The target is an HPt domain-containing protein from Bilophila.

Target sequence: MSDRETQPGSIIPGVDWESGVKRLMGNEQLYRKLLAKFAASYGDAAGRIRDALSAGDRQTAHNELHTLKGVTANLSLAPLADLVLAAEQAVKYDDTEHENECIDAMSRELDAVIKALSKL

Starting minibinder: SDFVDKDELQELAVKLVDKFEDVVSDEYVVDFVMRVFELASQDPEAAKKVKKLVKKFLKEIESPTDEEEREKLFNKLKDELNELFKKAKKKRQ

Structure prediction before any mutation:
Amino acid sequence: MSDRETQPGSIIPGVDWESGVKRLMGNEQLYRKLLAKFAASYGDAAGRIRDALSAGDRQTAHNELHTLKGVTANLSLAPLADLVLAAEQAVKYDDTEHENECIDAMSRELDAVIKALSKL
Amino acid sequence: SDFVDKDELQELAVKLVDKFEDVVSDEYVVDFVMRVFELASQDPEAAKKVKKLVKKFLKEIESPTDEEEREKLFNKLKDELNELFKKAKKKRQ
């Protein structure tokens, strides 16, 4: 049953499947459960971050980015994790000229990963 | 690894996560699961200790508890897991 989900045609862009499963001692079913929790909880993270910044609450935006960085790194979502780090740094150092660009790039990758995960 | 029945550890970890999901952020759930498996993969003694710890807390959480008590219990679990992780690292050095 689980072997159908790891066929060559099921490569998921932005998700290092082999790394994620290996870190769980080969437990693909558990990796799927954790990815599903990520998709359910962080699908609107970019919106929450933008809302916090619009309200002038930069601490909340930074805390959200810090949390997202940790989760994406743990789940082996490396391209997204890199973009979250860039967005976190832009918010942390008040780099407002690049802040919107970083958050937009992160948001696009997050949406792409969530969409790819919905097809599991 | 060869040190622990991975299917059993997976079942125990999923059950424990489900018992705490209303009081823990998803960051901590993911981190907790990754640390359980990282510790279990190090050696047979670490694998035995982490399995025993997960079973202990599964028993402790079976009683009805309010949200505050469940959060306190999860924090205790995190502390005990961190101590096992520190001991395993010292042993390997």

All structures and binding effects here are model predictions, so experiments might show something different.

What happens when the binder takes the change V29I in its second helix? The variant ranks higher and becomes the incumbent, the design to beat. Isoleucine only grazes target K37, where valine rested, but binder E27 gains hydrogen bonds to target Y42 and T67, and binder V30 meets target V71. The benefit may come from how the helix settles.

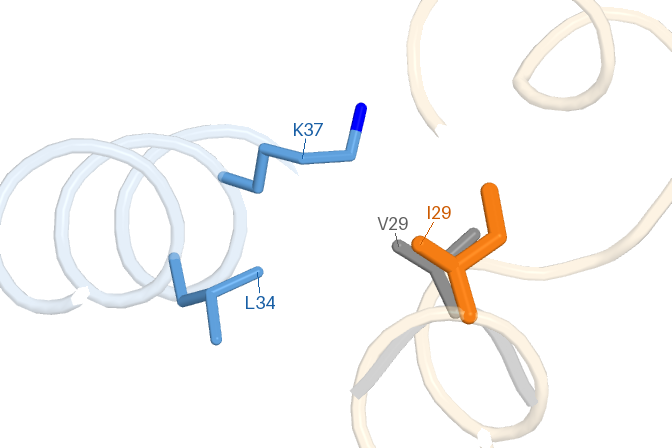
V29I near target L34 and K37, with the old side chain in gray, the new one in orange and target residues in blue. Each close-up shows one of several predicted models, with close polar atoms joined by dashes; the description keeps to bonds found in a majority of the models.

How does the binder fare with D18L in helix 1 and F37V in helix 2? It ranks far lower, and its pose changes. Leucine cannot keep the salt bridge to target K33, and valine meets target N74 instead of the L24, M25 and L30 that phenylalanine covered. Either loss could be responsible.

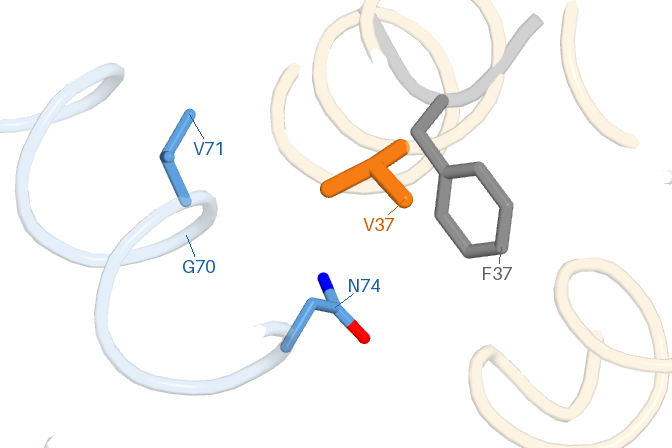
F37V near target G70, V71 and N74, with the old binder laid onto the new pose.

What about E27G and M34F, both in helix 2? This pair ranks higher and is carried forward. Glycine gives up target T67 but retains the backbone hydrogen bond to Y42. Phenylalanine keeps methionine's contacts with target R23, L24, N74 and L75 and adds L34. A ring plausibly fills this leucine-rich patch better, though the credit cannot be divided between the changes.

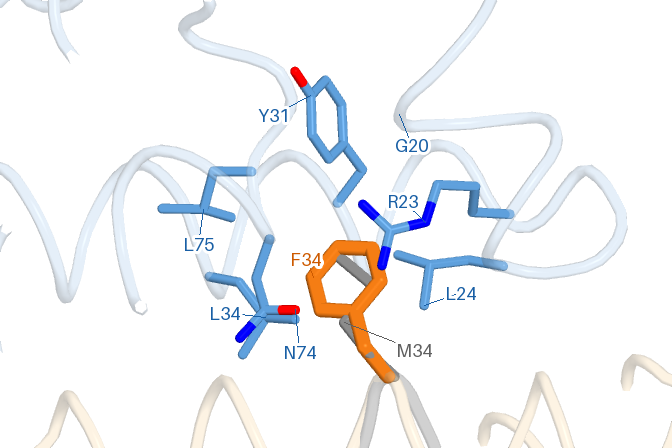
M34F among target R23, L24, L34, N74 and L75.

Where do D2W, near the binder's N terminus, and D26F, in helix 2, leave the design? It ranks higher, and both changes join the incumbent. Position 2 has no lasting contact before or after. At 26, a salt bridge to target K37 and a hydrogen bond to S41 give way to a ring lying against target L34, K37, F38, S41, Y42 and V71. Covering that largely nonpolar surface is the likelier source of the gain, although this variant does not isolate it.

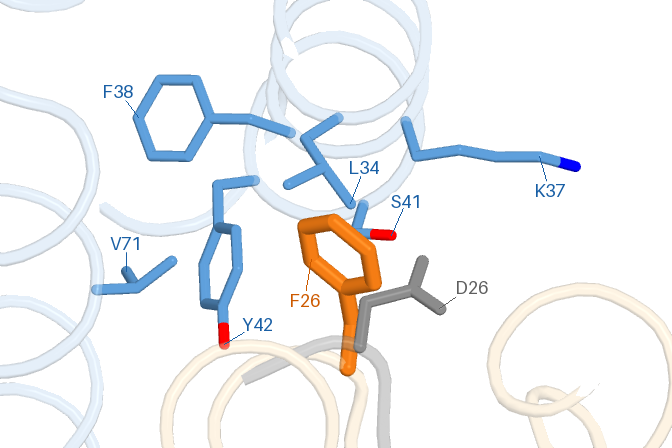
D26F with target L34, K37, F38, S41, Y42 and V71.

And if F26I is paired with K6F in helix 1? The rank is about the same, so the incumbent stays. Isoleucine keeps target K37, S41 and Y42 but loses L34, F38 and V71, while binder F6 leans on target M25, which lysine only brushed. The changes may offset each other, or each may matter little.

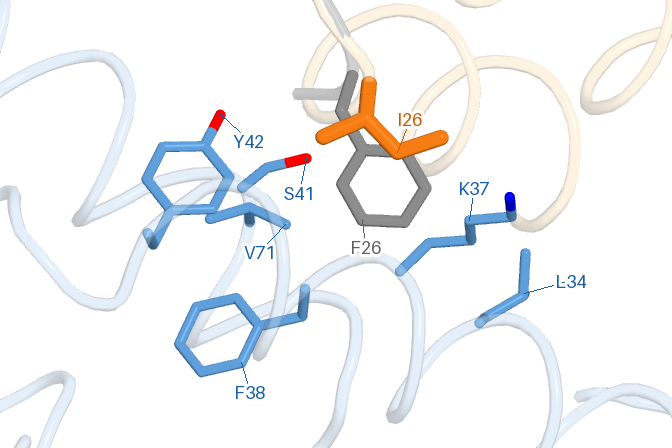
F26I beside target K37, F38, S41 and Y42.

What does S41Q do in the binder's second helix? The variant ranks far lower. Serine had no steady partner, whereas glutamine hydrogen-bonds to the backbone of target R23 and presses against M25. These added contacts do not explain the drop, and they show that touching more of the target need not improve predicted binding.

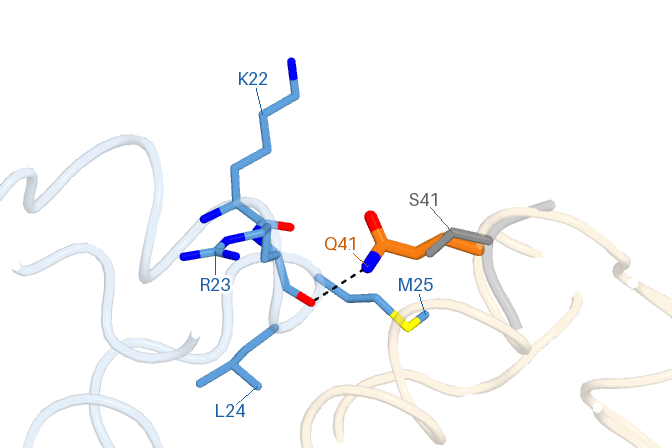
Binder S41Q near target K22, R23, L24 and M25.

How does F26Q compare with the incumbent? It ranks far lower. Glutamine still reaches target K37 and S41, but the ring's contacts with L34, F38, Y42 and V71 disappear. Since this change comes alone, it establishes that position 26 matters to the prediction, probably because a polar amide is a poor cover for these nonpolar and aromatic side chains.

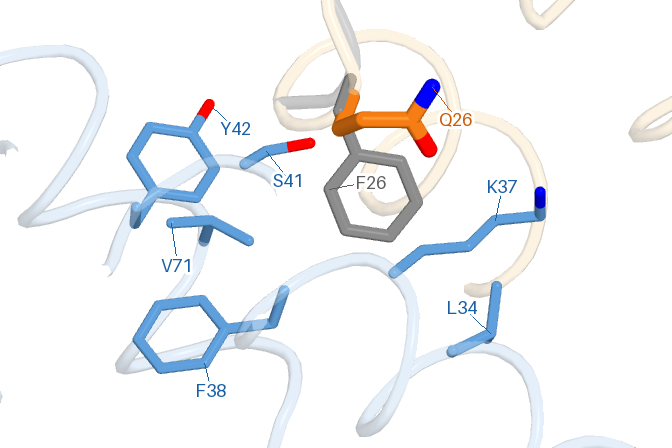
F26Q with target L34, K37, F38, S41, Y42 and V71.

What follows from F57Y in binder helix 3 together with P64L in a loop? The design ranks lower. Neither position holds a target contact before or after, yet binder V30 leaves target V71 and binder S41 meets target M25. An effect through the binder's own fold is possible, but the contacts give no direct explanation.

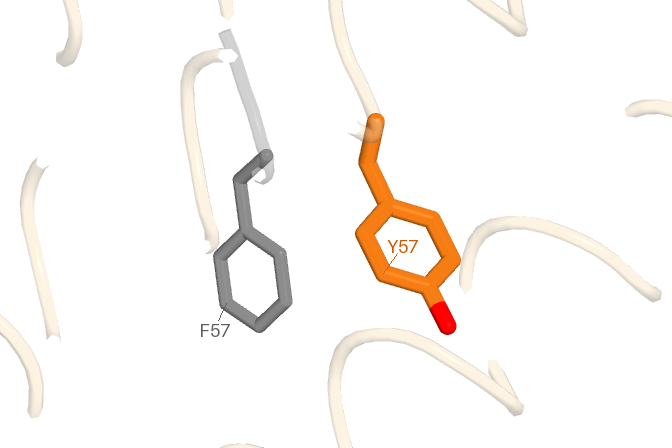
F57Y, with no target residue close enough to be drawn.

Does G27S in helix 2 make a difference? The rank hardly moves, and glycine is retained. Serine loses the backbone hydrogen bond to target Y42 and only skims Y42, T67 and V71, while binder F26 lets go of target S41. That hydrogen bond therefore appears dispensable here.

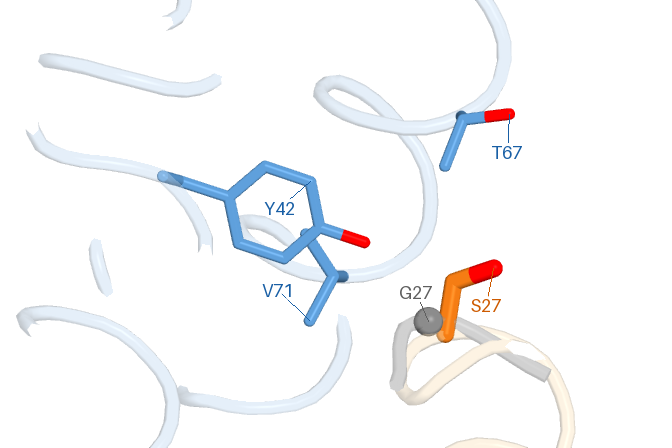
G27S near target Y42, T67 and V71.

What if helix 2 takes both F26Y and F34H? The variant ranks far lower, with a shifted pose. Tyrosine hydrogen-bonds to the backbone of target F38 but loses K37, S41 and Y42. Histidine meets target M25 and abandons the leucine-rich patch. More polar rings may suit these surfaces poorly, though neither change can be blamed alone.

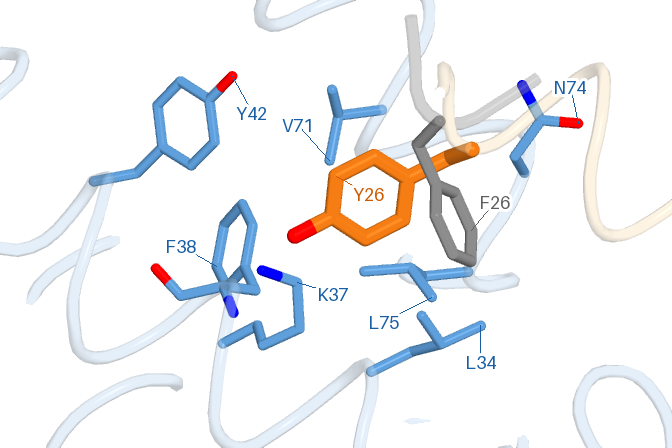
F26Y near target L34, F38, V71 and L75, with the old binder laid onto the new pose.

How does the binder respond to Q10N in helix 1? It ranks about level with the incumbent, which stands. Glutamine lay against target N27, while the shorter asparagine only brushes N27 and L30. Binder K6 gains a hydrogen bond to the backbone of target M25, so the loss may be either unimportant or compensated.

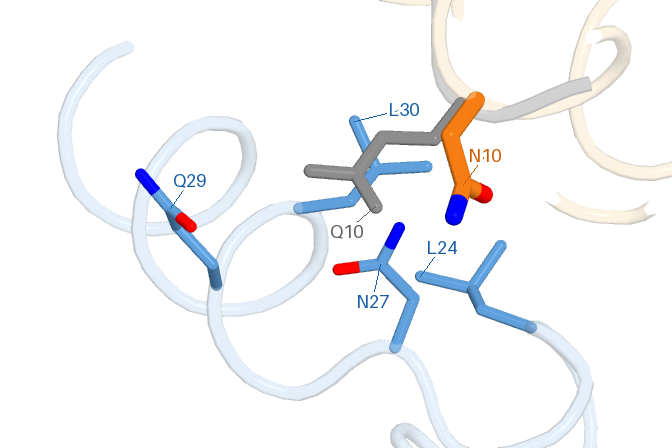
Q10N beside target L24, N27, Q29 and L30.

What comes of K6H in the same helix? This one ranks lower. Histidine makes fuller contact with target M25 than lysine did, but binder V17, G27 and V30 lose their respective contacts with target K33, Y42 and V71. The local gain seems to come at the expense of the fit elsewhere.

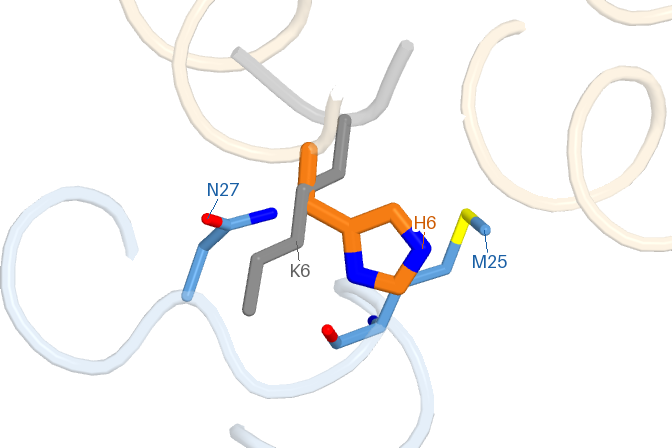
K6H near target M25 and N27.

Where does S41A, in binder helix 2, place the design? It ranks far lower. Alanine touches target M25, where serine had no steady contact, and the remaining contacts do not account for the fall. With both a larger polar residue and a small nonpolar one faring badly, serine may have a role within the binder that target contacts do not reveal.

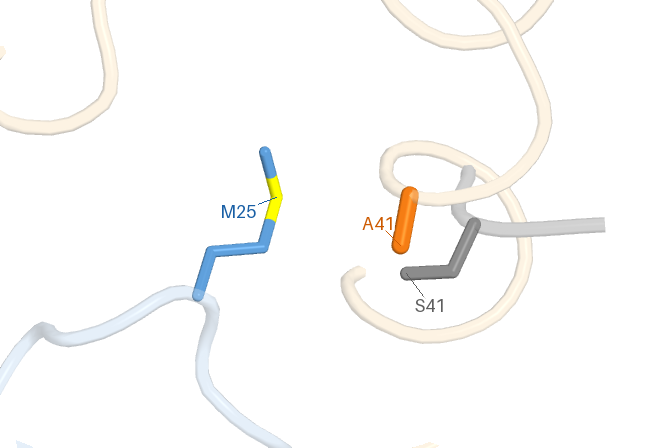
Binder S41A beside target M25.

What is the effect of L9A in helix 1 with A40P in helix 2? The pair ranks far lower. Both positions lose their faint contact with target M25, and binder G27 and V30 lose their links to target Y42 and V71. Proline lacks the backbone amide hydrogen that a helix uses and may distort helix 2, but removing the leucine could contribute too.

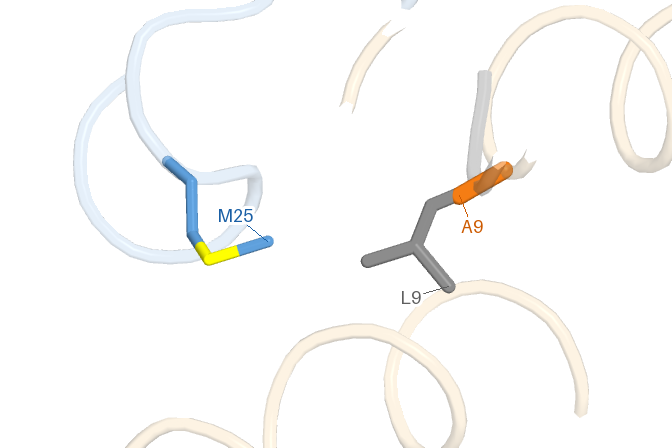
L9A near target M25.

How does F26W fare on its own? It ranks lower. Tryptophan retains phenylalanine's target partners except S41. Nearby, however, binder G27 loses its hydrogen bond to target Y42, and binder V30 parts from target V71 and L75. The bulkier ring may keep the neighbouring turn of helix from sitting closely.

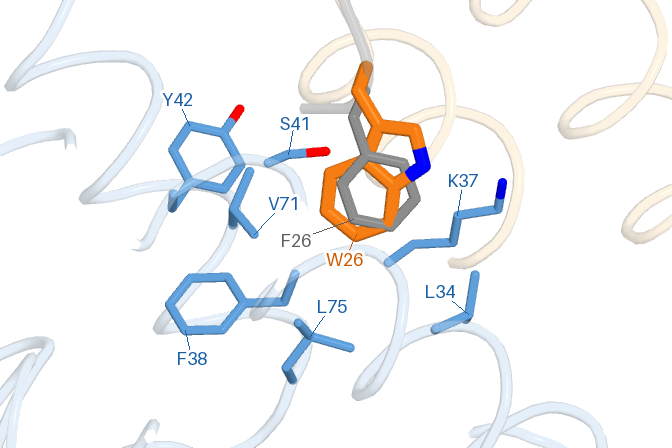
F26W among target L34, K37, F38, Y42 and V71.

And F26I combined with T65P in a binder loop? The rank is essentially unchanged, and neither change is kept. Position 65 has no steady target contact either way. Isoleucine retains only target K37 and Y42, while binder S25 and D31 gain hydrogen bonds to target Y42 and N74. Taken with the earlier isoleucine variant, this suggests that a nonpolar side chain can serve here without being aromatic.

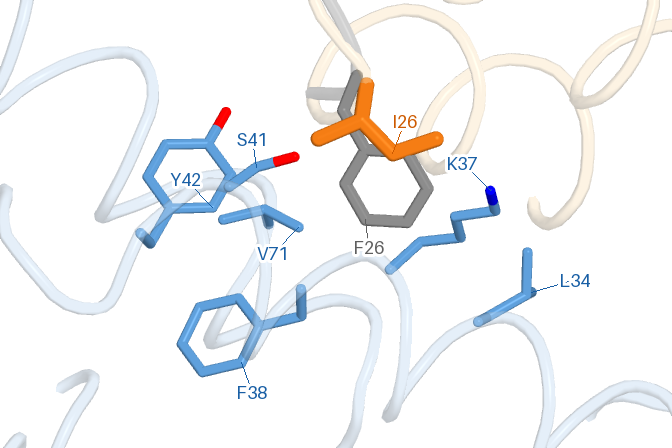
F26I with target L34, K37, F38, S41, Y42 and V71.

What do V14Y and V17L bring to helix 1? The variant roughly ties with the incumbent and is set aside. Tyrosine adds target L30 to valine's contact with K33, and leucine keeps target K33 and K37. Meanwhile binder D18 loses its salt bridge and G27 its hydrogen bond. This face appears to accept larger side chains without a net benefit.

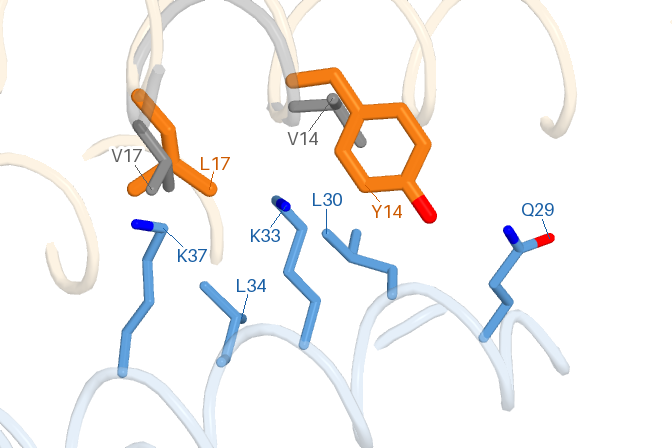
V14Y and V17L near target L30, K33 and K37.

What happens with K6Q in helix 1 and V30G in helix 2? The result ranks far lower. Glutamine settles against target M25, but glycine scarcely reaches N74, where valine covered target V71, N74 and L75. Removing a nonpolar side chain and making the helix more flexible are both plausible costs, although K6Q may share the blame.

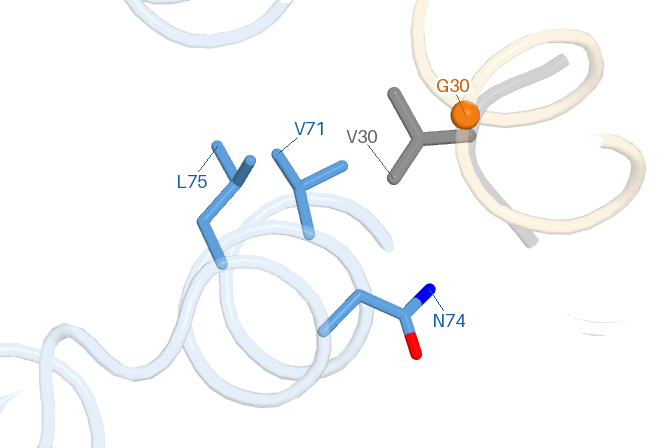
V30G beside target V71, N74 and L75.

How do D18K in helix 1 and F37Y in helix 2 turn out together? They rank about the same, leaving the incumbent in place. Lysine forfeits the salt bridge to target K33, while tyrosine preserves the ring's contacts with target L24, M25 and L30. The bridge thus seems expendable, which points toward F37V as the costlier part of the earlier pairing with D18L, without proving it.

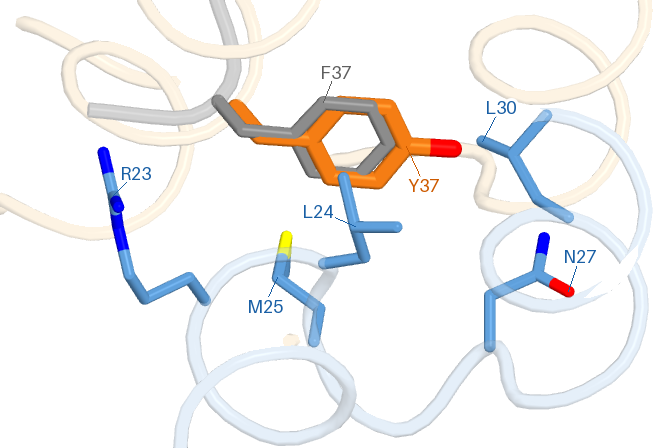
F37Y near target L24, M25 and L30.

The best design overall carries D2W, D26F, E27G, V29I and M34F. It ranks far higher than the starting binder, and its interface is predicted with confidence.

Final sequence: SWFVDKDELQELAVKLVDKFEDVVSFGYIVDFVFRVFELASQDPEAAKKVKKLVKKFLKEIESPTDEEEREKLFNKLKDELNELFKKAKKKRQ

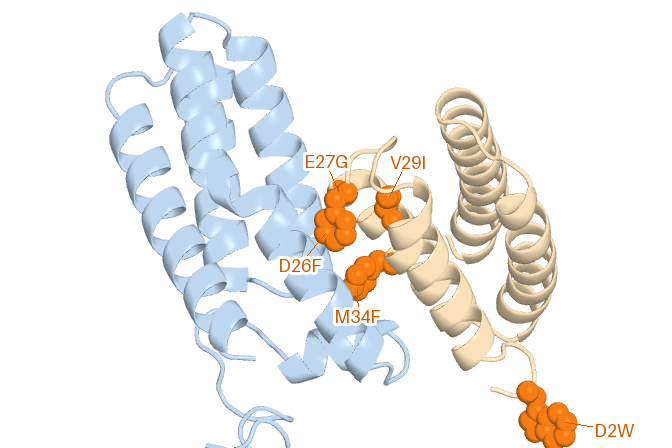
The whole final complex, with the target in pale blue, the binder in pale orange and side chains that differ from the start as orange spheres.

What, then, does this target want from a binder? The predictions favor a nonpolar face on helix 2, built from positions 26, 30, 34 and 37. The clearest evidence is at 26, where phenylalanine covers the surface around target L34, F38, Y42 and V71. Isoleucine holds level there in paired changes, whereas tryptophan ranks lower and glutamine far lower. On the less direct evidence of paired changes, the predictions also favor valine at 30 against target V71, N74 and L75, phenylalanine at 34 against target L24, L34 and L75, and phenylalanine or tyrosine at 37 over target L24, M25 and L30.

Around that face, binder position 27 accepts glycine or serine, and position 41 is best left as serine. Helix 1 tolerates some variation at 10, 14, 17 and 18, and extra hydrogen bonds or closer contact with target M25 bring no dependable gain in predicted binding. The modelled results argue against polar or oversized replacements at 26, against stripping side chains from the nonpolar face and, more tentatively, against proline within the helix that carries it.